Interviewer: The target is dihydrodipicolinate synthetase, possibly just one domain of it, and the binder is a 63-residue minibinder. Here are the two chains.
Target: MFPMSTAHKDVSENGGSDRPRRPLKPGTENLDIQTISKHAMWLAQAGVTGLAVHGSNGEAVHLSNEERIAAIETTRKALDSSGFPNMPLIVGCSAQSTRETIKLCHQAYAAGADYALVLAASYYKALLLSDSILQFFRDVADASPLPIVIYNYPAAVSGLDLDSDTIIALSKHPNIVGCKFTCGNTGKLTRVAAAQDSKASVPAPFLCLGGSGDFTIQTLISGGSGIIGGIANIAPKTCVRVMDLYYQGKLKEARSAQEILARGDWAAIQGGVVGIKSAMESHLGYGGFARKPLPRPTDAMAAAYTKEFSELVEYERSL
Starting binder: MLIAYDENFYKALLANIERKFKKRAKDSDDSDADLTKKRYEEQLREVYEKLEKFLEERKKLEE

Predicted structure:
Amino acid sequence: MFPMSTAHKDVSENGGSDRPRRPLKPGTENLDIQTISKHAMWLAQAGVTGLAVHGSNGEAVHLSNEERIAAIETTRKALDSSGFPNMPLIVGCSAQSTRETIKLCHQAYAAGADYALVLAASYYKALLLSDSILQFFRDVADASPLPIVIYNYPAAVSGLDLDSDTIIALSKHPNIVGCKFTCGNTGKLTRVAAAQDSKASVPAPFLCLGGSGDFTIQTLISGGSGIIGGIANIAPKTCVRVMDLYYQGKLKEARSAQEILARGDWAAIQGGVVGIKSAMESHLGYGGFARKPLPRPTDAMAAAYTKEFSELVEYERSL
Amino acid sequence: MLIAYDENFYKALLANIERKFKKRAKDSDDSDADLTKKRYEEQLREVYEKLEKFLEERKKLEE
């Protein structure tokens, strides 16, 4: 789930003839707590099985610690008060040192998170030794009050791509409970999932989760349990629908829904946070702009984003 | 957003609920302990019902 930055509310006041255009008021970039709550409830009611806050599309790197805490607390309160107290809240807790990562895990725990989603540290990637990444995750898992979900997303970590041997080794830690495979390598996901099935005494299941709606069926047939996908911010029912059709054995229908989801997710991949927020604003009525230095879309770009998601949104609305 | 509801997910969810209950029970007094236990038991019931439904649906498809 995206933390909702403040939308620029159009304040239109024109007291003169020929209606000179008002100068645009600078928008605040403050968190919109009411919209975060509304969106969380909307997603939960659409049938998602958990919410993710402070993922890569959530602009977590633009937020202060106080703002990160507020978004978590708001989401937790919205879930509790709207009848979803059991829904897992997965929170991004990534930093560039082991110490700060552990601190973020404690912060998220105190704010109401259920799981920590953790990227490898990468700013000093060239200096990290071959086993430094293994030790990083193990040290975080040892100290974290939250169970850890490994977040494997090479584009976000200077190209660092964990292989299946590494993820399998980490999966033996009792507080490392899954992996989000935003790398898209479902063969890697297959190998990790199969290694869990062969263990005679597994203390808890290790969840293999596709990192995008784009490859939902591919994840499921590979032995994954589902996805953590940002496209669900726009099309949560479609994401659920693909899962339902797959488990019902309606594979042709599942593929048709997957194709619609994949085209919409491609638009989200190309537009990133900027494009997704633009499309949410036009189709859902909220989302606003990403924080600077990310660009605001031009009118032409915003119209293009609106169009690129329209097939997916129309399908979503039919469900 | 997480969309997952296979057997492994439900087992993971049960483990998470138990961990949270143990933490809350350690931190609560007697009156809070009763409410914490009641909430815990309801949470478990909800997840077991979903798991049972999933397993029954899969069994029907495999036949």
How does the starting design sit?

Designer: A short strand leads into two long helices. Every structure here is modelled, and every effect on binding comes from a structure predictor's scoring of the interface, not from an experiment. In that model, binder residues M1 to I3 pair backbone to backbone with target strands at T49, G50, I227 and G229. The side chain of I3 sits among target V48, I227, C239, V240 and M243, while A4 lies against S225. Y5 reaches M243, D244 and Y247. Helix 1 runs past P205, P88 and D114 to Y109, and helix 2 touches N86, Y247 and Q248.

Interviewer: The first candidate has two edits, D to V at position 6 and F to K at position 9. What do the old residues do?

Designer: D6, in the loop, hydrogen-bonds to target S225, and F9, early in helix 1, packs against T49. The candidate is strongly disfavored by the calculation, so the starting design remains the working design. The model finds no reliable placement for it, leaving no new contacts to read. Valine cannot replace D6's hydrogen bond, which may contribute, but the two edits can't be separated.

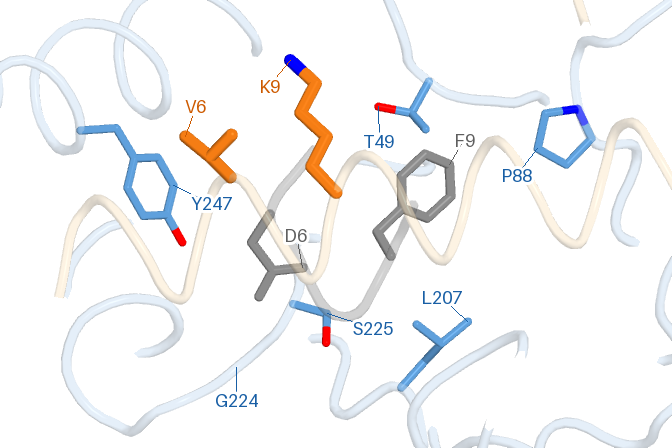
Edits D to V at position 6 and F to K at position 9, old side chains gray and new ones orange, near target residues T49, S225 and Y247 in blue. Each close-up shows one of several predicted models, with close polar atoms joined by dashes; the text goes by what most predictions agree on, which may be fewer bonds.

Interviewer: Next come three edits: I to A at position 3, Y to W at position 5 and R to K at position 58.

Designer: I3 fills the greasy patch around V48, I227 and V240. Y5 packs on M243 and Y247 and hydrogen-bonds to D244. R58, on helix 2, packs on Y247 and bonds to its backbone. Together, the edits are predicted to weaken binding, and the working design stays. Again there is no trustworthy pose. Alanine offers much less hydrophobic surface than isoleucine, a plausible part of the loss, though the blame can't be assigned.

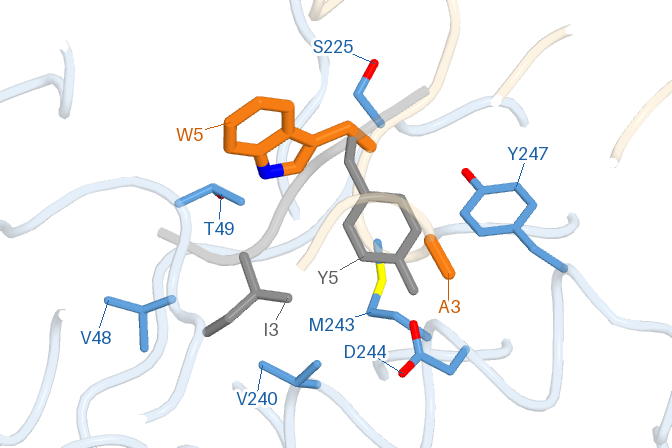
Edits I to A at position 3 and Y to W at position 5, laid onto the working design's pose, near target residues V48, V240, M243, D244 and Y247.

Interviewer: Now a single edit, Q to S at position 43.

Designer: Q43 begins the second helix's contacts, packing on target N86 and hydrogen-bonding to it. With serine there, the candidate is expected to enhance affinity and becomes the working design. S43 keeps the hydrogen bond but loses the packing. Elsewhere, N16 now touches D114, R19 bonds to Y115, and K20 bonds to the backbone of P85. Perhaps the shorter polar side chain lets helix 1 settle better, but the contacts don't prove it.

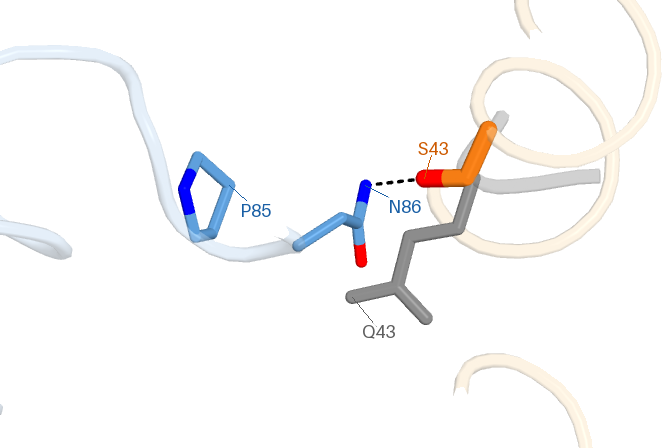
Edit Q to S at position 43, near target residues P85 and N86.

Interviewer: What about M to W at position 1?

Designer: M1 of the binder nestles among target M1, L43, L51 and A232, and its backbone pairs with G229. The tryptophan candidate is predicted to bind more weakly, so it isn't carried forward. W1 keeps the pairing with G229 and touches G230 and C239, but it gives up L43 and L51. I3 also loses I227, and Y5 loses its bond to the backbone of D244. Tryptophan's bulk probably fits this pocket less well than methionine's slim chain.

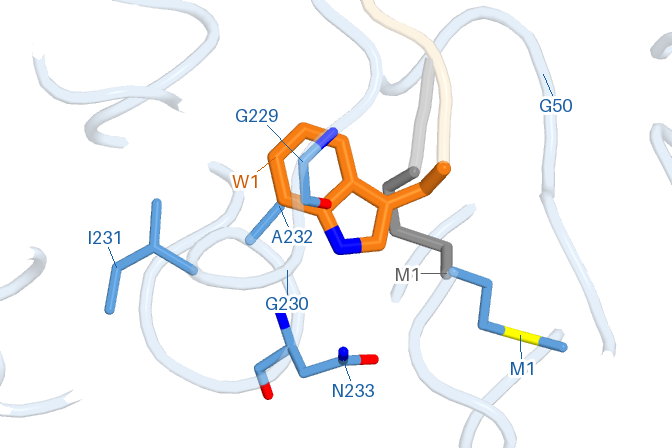
Edit M to W at position 1, near target residues M1, G229, G230 and A232.

Interviewer: Then two edits on the helices, K to R at position 23 and R to Q at position 58.

Designer: K23 packs on target Y109 and bonds to its backbone; R58 does the same at Y247. The calculation favors this pair, which joins the working design. R23 still packs on Y109, and Q58 keeps the bond to the backbone of Y247 without the packing. Arginine's flat, charged end suits an aromatic neighbor, which may help at position 23, but the gain belongs to the pair.

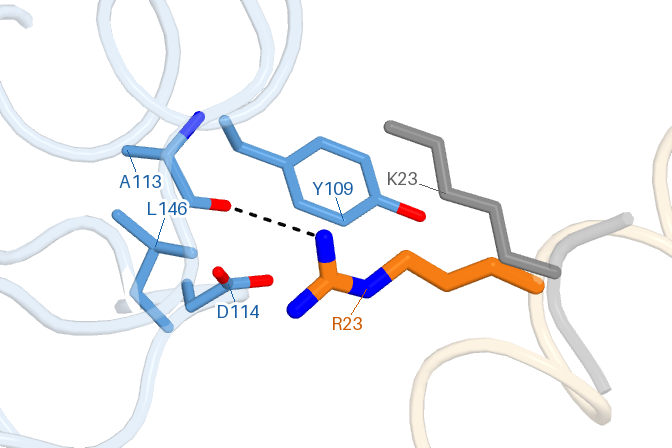
Edit K to R at position 23, near target residues Y109 and D114.

Interviewer: The next candidate changes Y to K at position 5, N to M at position 16 and K to R at position 20.

Designer: Y5 packs on M243, D244 and Y247 and hydrogen-bonds to D244. N16 touches D114 and Y115. K20 forms a salt bridge with D114, despite having R76's like charge nearby. The trio is expected to enhance affinity and is carried forward. K5 now makes a salt bridge with D244 and packs on T49 and M243. M16 adds N86 and P88 to its neighbors, and R20 keeps its salt bridge while also bonding to the backbone of M87. Opposite charges and added hydrophobic surface fit the result, though no single edit can claim it.

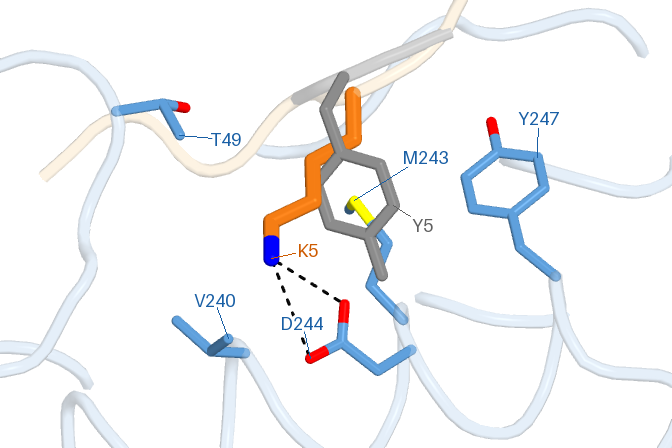
Edit Y to K at position 5, near target residues T49, M243, D244 and Y247.

Interviewer: Now L to D at position 2, with R to Y at position 19.

Designer: L2's side chain lies against G50, I90, L209 and I228, while its backbone pairs with T49 and G50. R19, on helix 1, packs on P147 and bonds to Y115. This candidate is predicted to bind far more weakly, and the working design holds. The binder lands in a different pose, with D2 near the like-charged D197 and Y19 against D114, Y115 and P147. A charged side chain is a poor match for L2's greasy surroundings, a likely factor alongside the second edit.

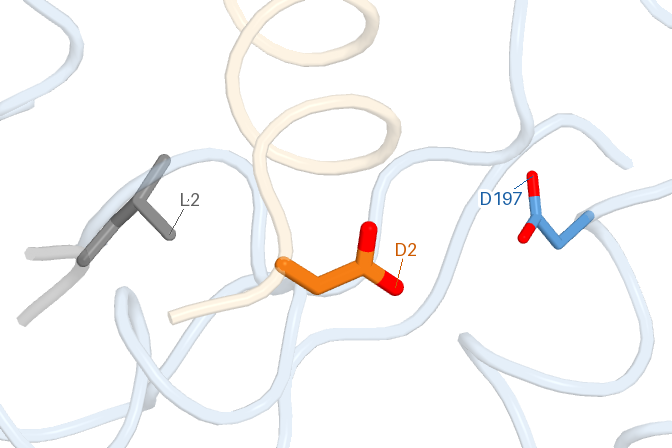
Edit L to D at position 2, with the old binder laid onto the new pose, near target residue D197.

Interviewer: Three more edits: A to Q at position 4, R to L at position 20 and F to W at position 54.

Designer: A4 packs on S225, and its backbone bonds to T49. R20 holds D114, and F54, on helix 2, packs on Y247. The calculation disfavors the set heavily, so none is kept. No dependable pose emerges. Leucine can't form R20's salt bridge, which may explain part of the drop, but three changes are mixed here.

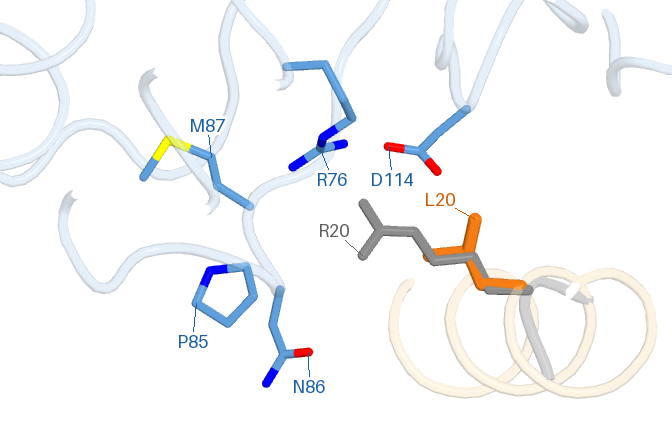
Edit R to L at position 20, laid onto the working design's pose, near target residues R76, P85, M87 and D114.

Interviewer: And M to L at position 1, A to K at position 12 and L to R at position 13?

Designer: M1 sits among L43, V48, L51 and A232. A12 packs on L207, with its backbone bonded to Y115, and L13 packs on P88. The combination is expected to reduce affinity severely; the working design is unchanged. The model can't place this one confidently either. Two new positive charges replace small or greasy side chains on helix 1, a reasonable suspect, but M1's edit isn't cleared.

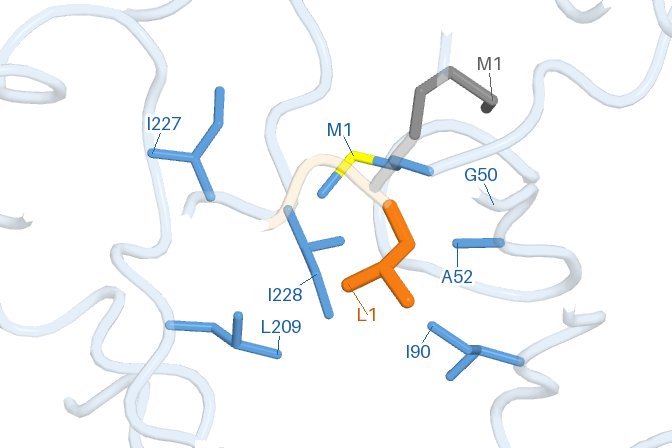
Edit M to L at position 1, laid onto the working design's pose, near target residues M1, G50, I90 and L209.

Interviewer: A single edit near the end of helix 2: L to V at position 61.

Designer: L61 packs on target Q248. Swapping it leaves predicted binding about level, so the working design stays. V61 still packs on Q248, and Q58 picks up contact with Y247. Both side chains are hydrophobic, so the exchange is mild.

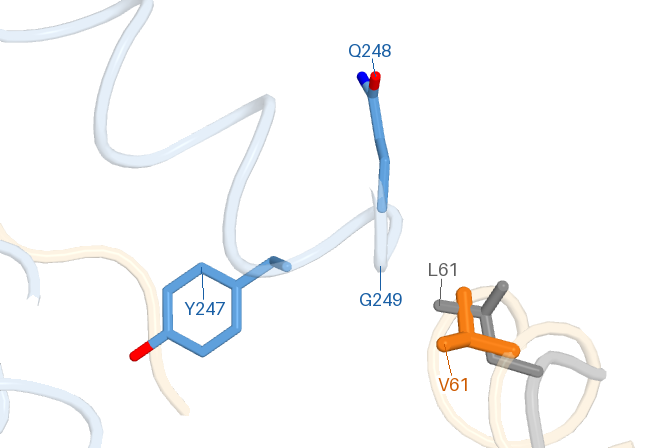
Edit L to V at position 61, near target residues Y247, Q248 and G249.

Interviewer: Next, A to W at position 4, K to A at position 5 and Q to R at position 58.

Designer: A4 rests on S225, K5 bridges to D244, and Q58 bonds to the backbone of Y247. With all three changed, predicted affinity falls sharply, and the edits are dropped. W4 only grazes M243, D244 and Y247, and A5 has slight contact with S225 and Y247. R58 holds Y247 well, yet M1 loses L43, L51 and its pairing with G229. Alanine can't replace K5's salt bridge, and tryptophan is bulky beside S225; either could matter.

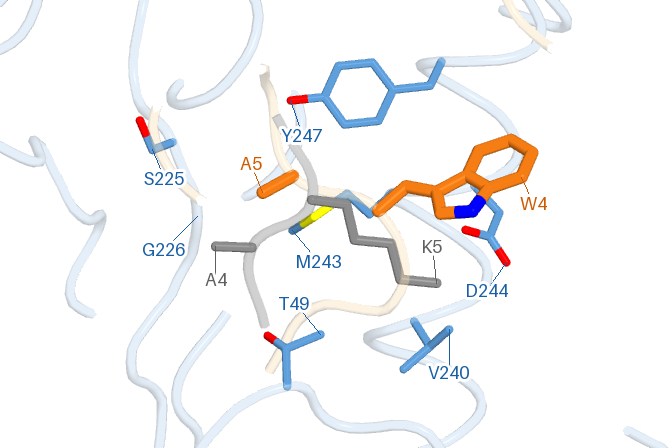
Edits A to W at position 4 and K to A at position 5, near target residues T49, S225, M243, D244 and Y247.

Interviewer: What of A to V at position 4, R to K at position 23 and E to R at position 46?

Designer: A4 keeps its place by S225 and T49, R23 packs on and bonds to Y109, and E46 hydrogen-bonds to N86. This candidate fares far worse in the calculation, leaving the working design as it is. The pose shifts: V4's backbone pairs with S225, and M1 pairs with T49 and G50 instead of G229. K23 keeps only packing, on Y109 and A110, while R46 has little hold on N86. The strand's slippage is the clearest change, but its cause isn't isolated.

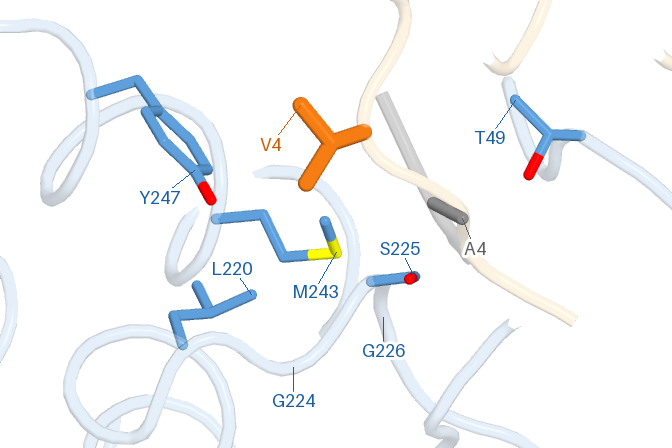
Edit A to V at position 4, near target residues T49, S225, M243 and Y247.

Interviewer: Then I to L at position 3, together with L to V at position 61.

Designer: I3 occupies the pocket of V48, I227, C239, V240 and M243, and L61 touches Q248. The prediction barely moves, and the working design is retained. L3 keeps every one of I3's contacts, V61 stays on Q248, and Q58 again gains Y247. Leucine and isoleucine are similar in size and greasiness, which fits.

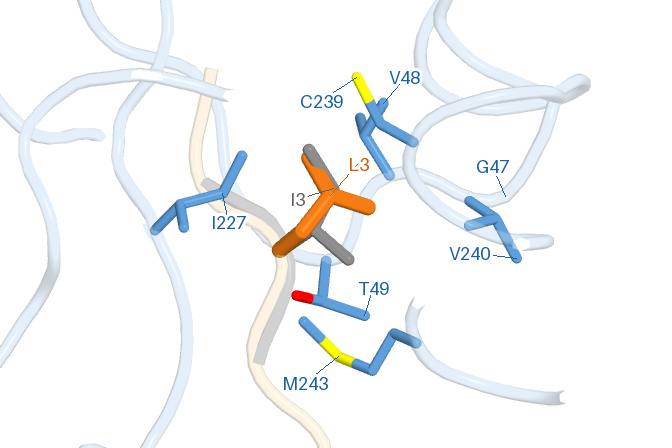
Edit I to L at position 3, near target residues V48, I227, C239, V240 and M243.

Interviewer: Position 4 again, this time alone: A to N.

Designer: A4 packs on S225, with its backbone bonded to T49. This lone edit is predicted to bind much more weakly, so alanine stays. N4's backbone pairs with S225 instead, and its side chain packs on Y247. M1 again loses L43, L51 and G229. Position 4 probably has little room for anything larger than alanine.

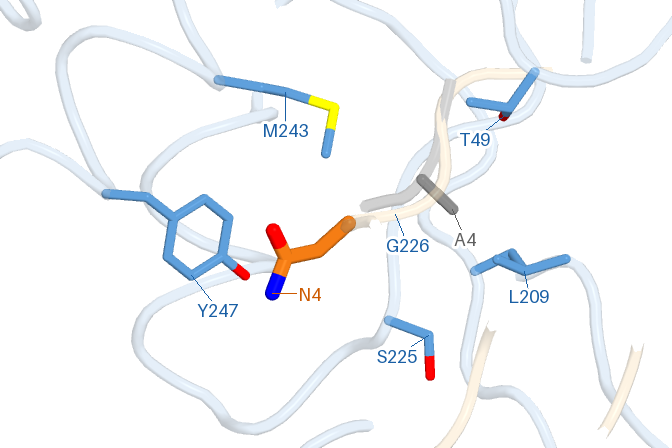
Edit A to N at position 4, near target residues T49, S225, M243 and Y247.

Interviewer: Two helix 2 edits now, L to M at position 44 and E to L at position 57.

Designer: Neither L44 nor E57 has a steady target contact. The candidate scores much like the working design, which isn't replaced. M44 still touches nothing steadily, whereas L57 packs on Y247 and Q248. Those extra contacts bring no predicted gain, and the model doesn't show why.

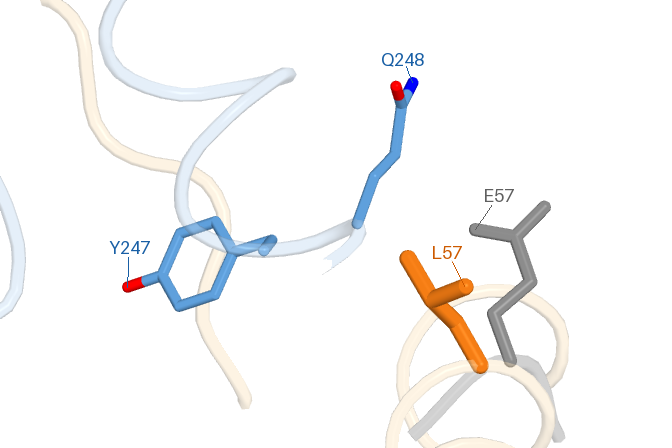
Edit E to L at position 57, near target residues Y247 and Q248.

Interviewer: And L to Y at position 2, F to Q at position 9 and S to Q at position 43?

Designer: L2 lies against I90, L209 and I228, F9 packs on T49, and S43 bonds to N86. The trio is strongly disfavored, so the working design stands. The pose changes: Y2 has only a faint contact with I221, Q9 moves to G224, S225 and Y247, and Q43 hardly meets N86. Tyrosine is larger and more polar than leucine, perhaps a poor fit for that pocket, but the edits came together.

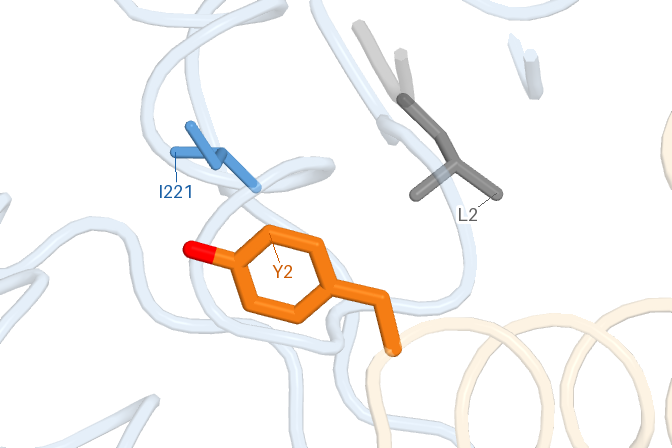
Edit L to Y at position 2, with the old binder laid onto the new pose, near target residue I221.

Interviewer: So which design finishes best?

Designer: The one carrying K5, M16, R20, R23, S43 and Q58, predicted to bind far more tightly than the start.
Best design: MLIAKDENFYKALLAMIERRFKRRAKDSDDSDADLTKKRYEESLREVYEKLEKFLEEQKKLEE

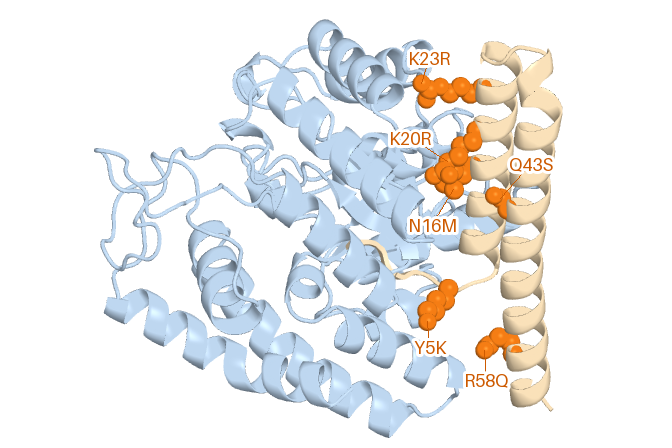
The whole complex, target pale blue and binder pale orange, with side chains that differ from the start as orange spheres.

Interviewer: What does this target want from a binder?

Designer: The predictions favor a greasy, well-paired strand first. Keep methionine at position 1, since tryptophan alone costs affinity there, and leucine at position 2, where aspartate and tyrosine both appear only in failing combinations. Position 3 wants a sizeable aliphatic side chain, isoleucine or leucine. Position 4 wants alanine: asparagine alone does great predicted harm, and valine, glutamine and tungsten-sized tryptophan all sit in losing sets.

Around the strand, lysine at position 5 suits D244, and D6 and F9 are best left alone, though their evidence is mixed with other edits. On helix 1, the favored pattern is methionine at 16 near P88 and Y115, arginine at 20 for D114, and arginine at 23 for Y109. On helix 2, a short polar serine at 43 suits N86, and glutamine at 58 serves Y247; position 61 tolerates leucine or valine. Avoid charge in the strand's greasy pockets, bulk at position 4, and the assumption that more contacts always mean tighter predicted binding.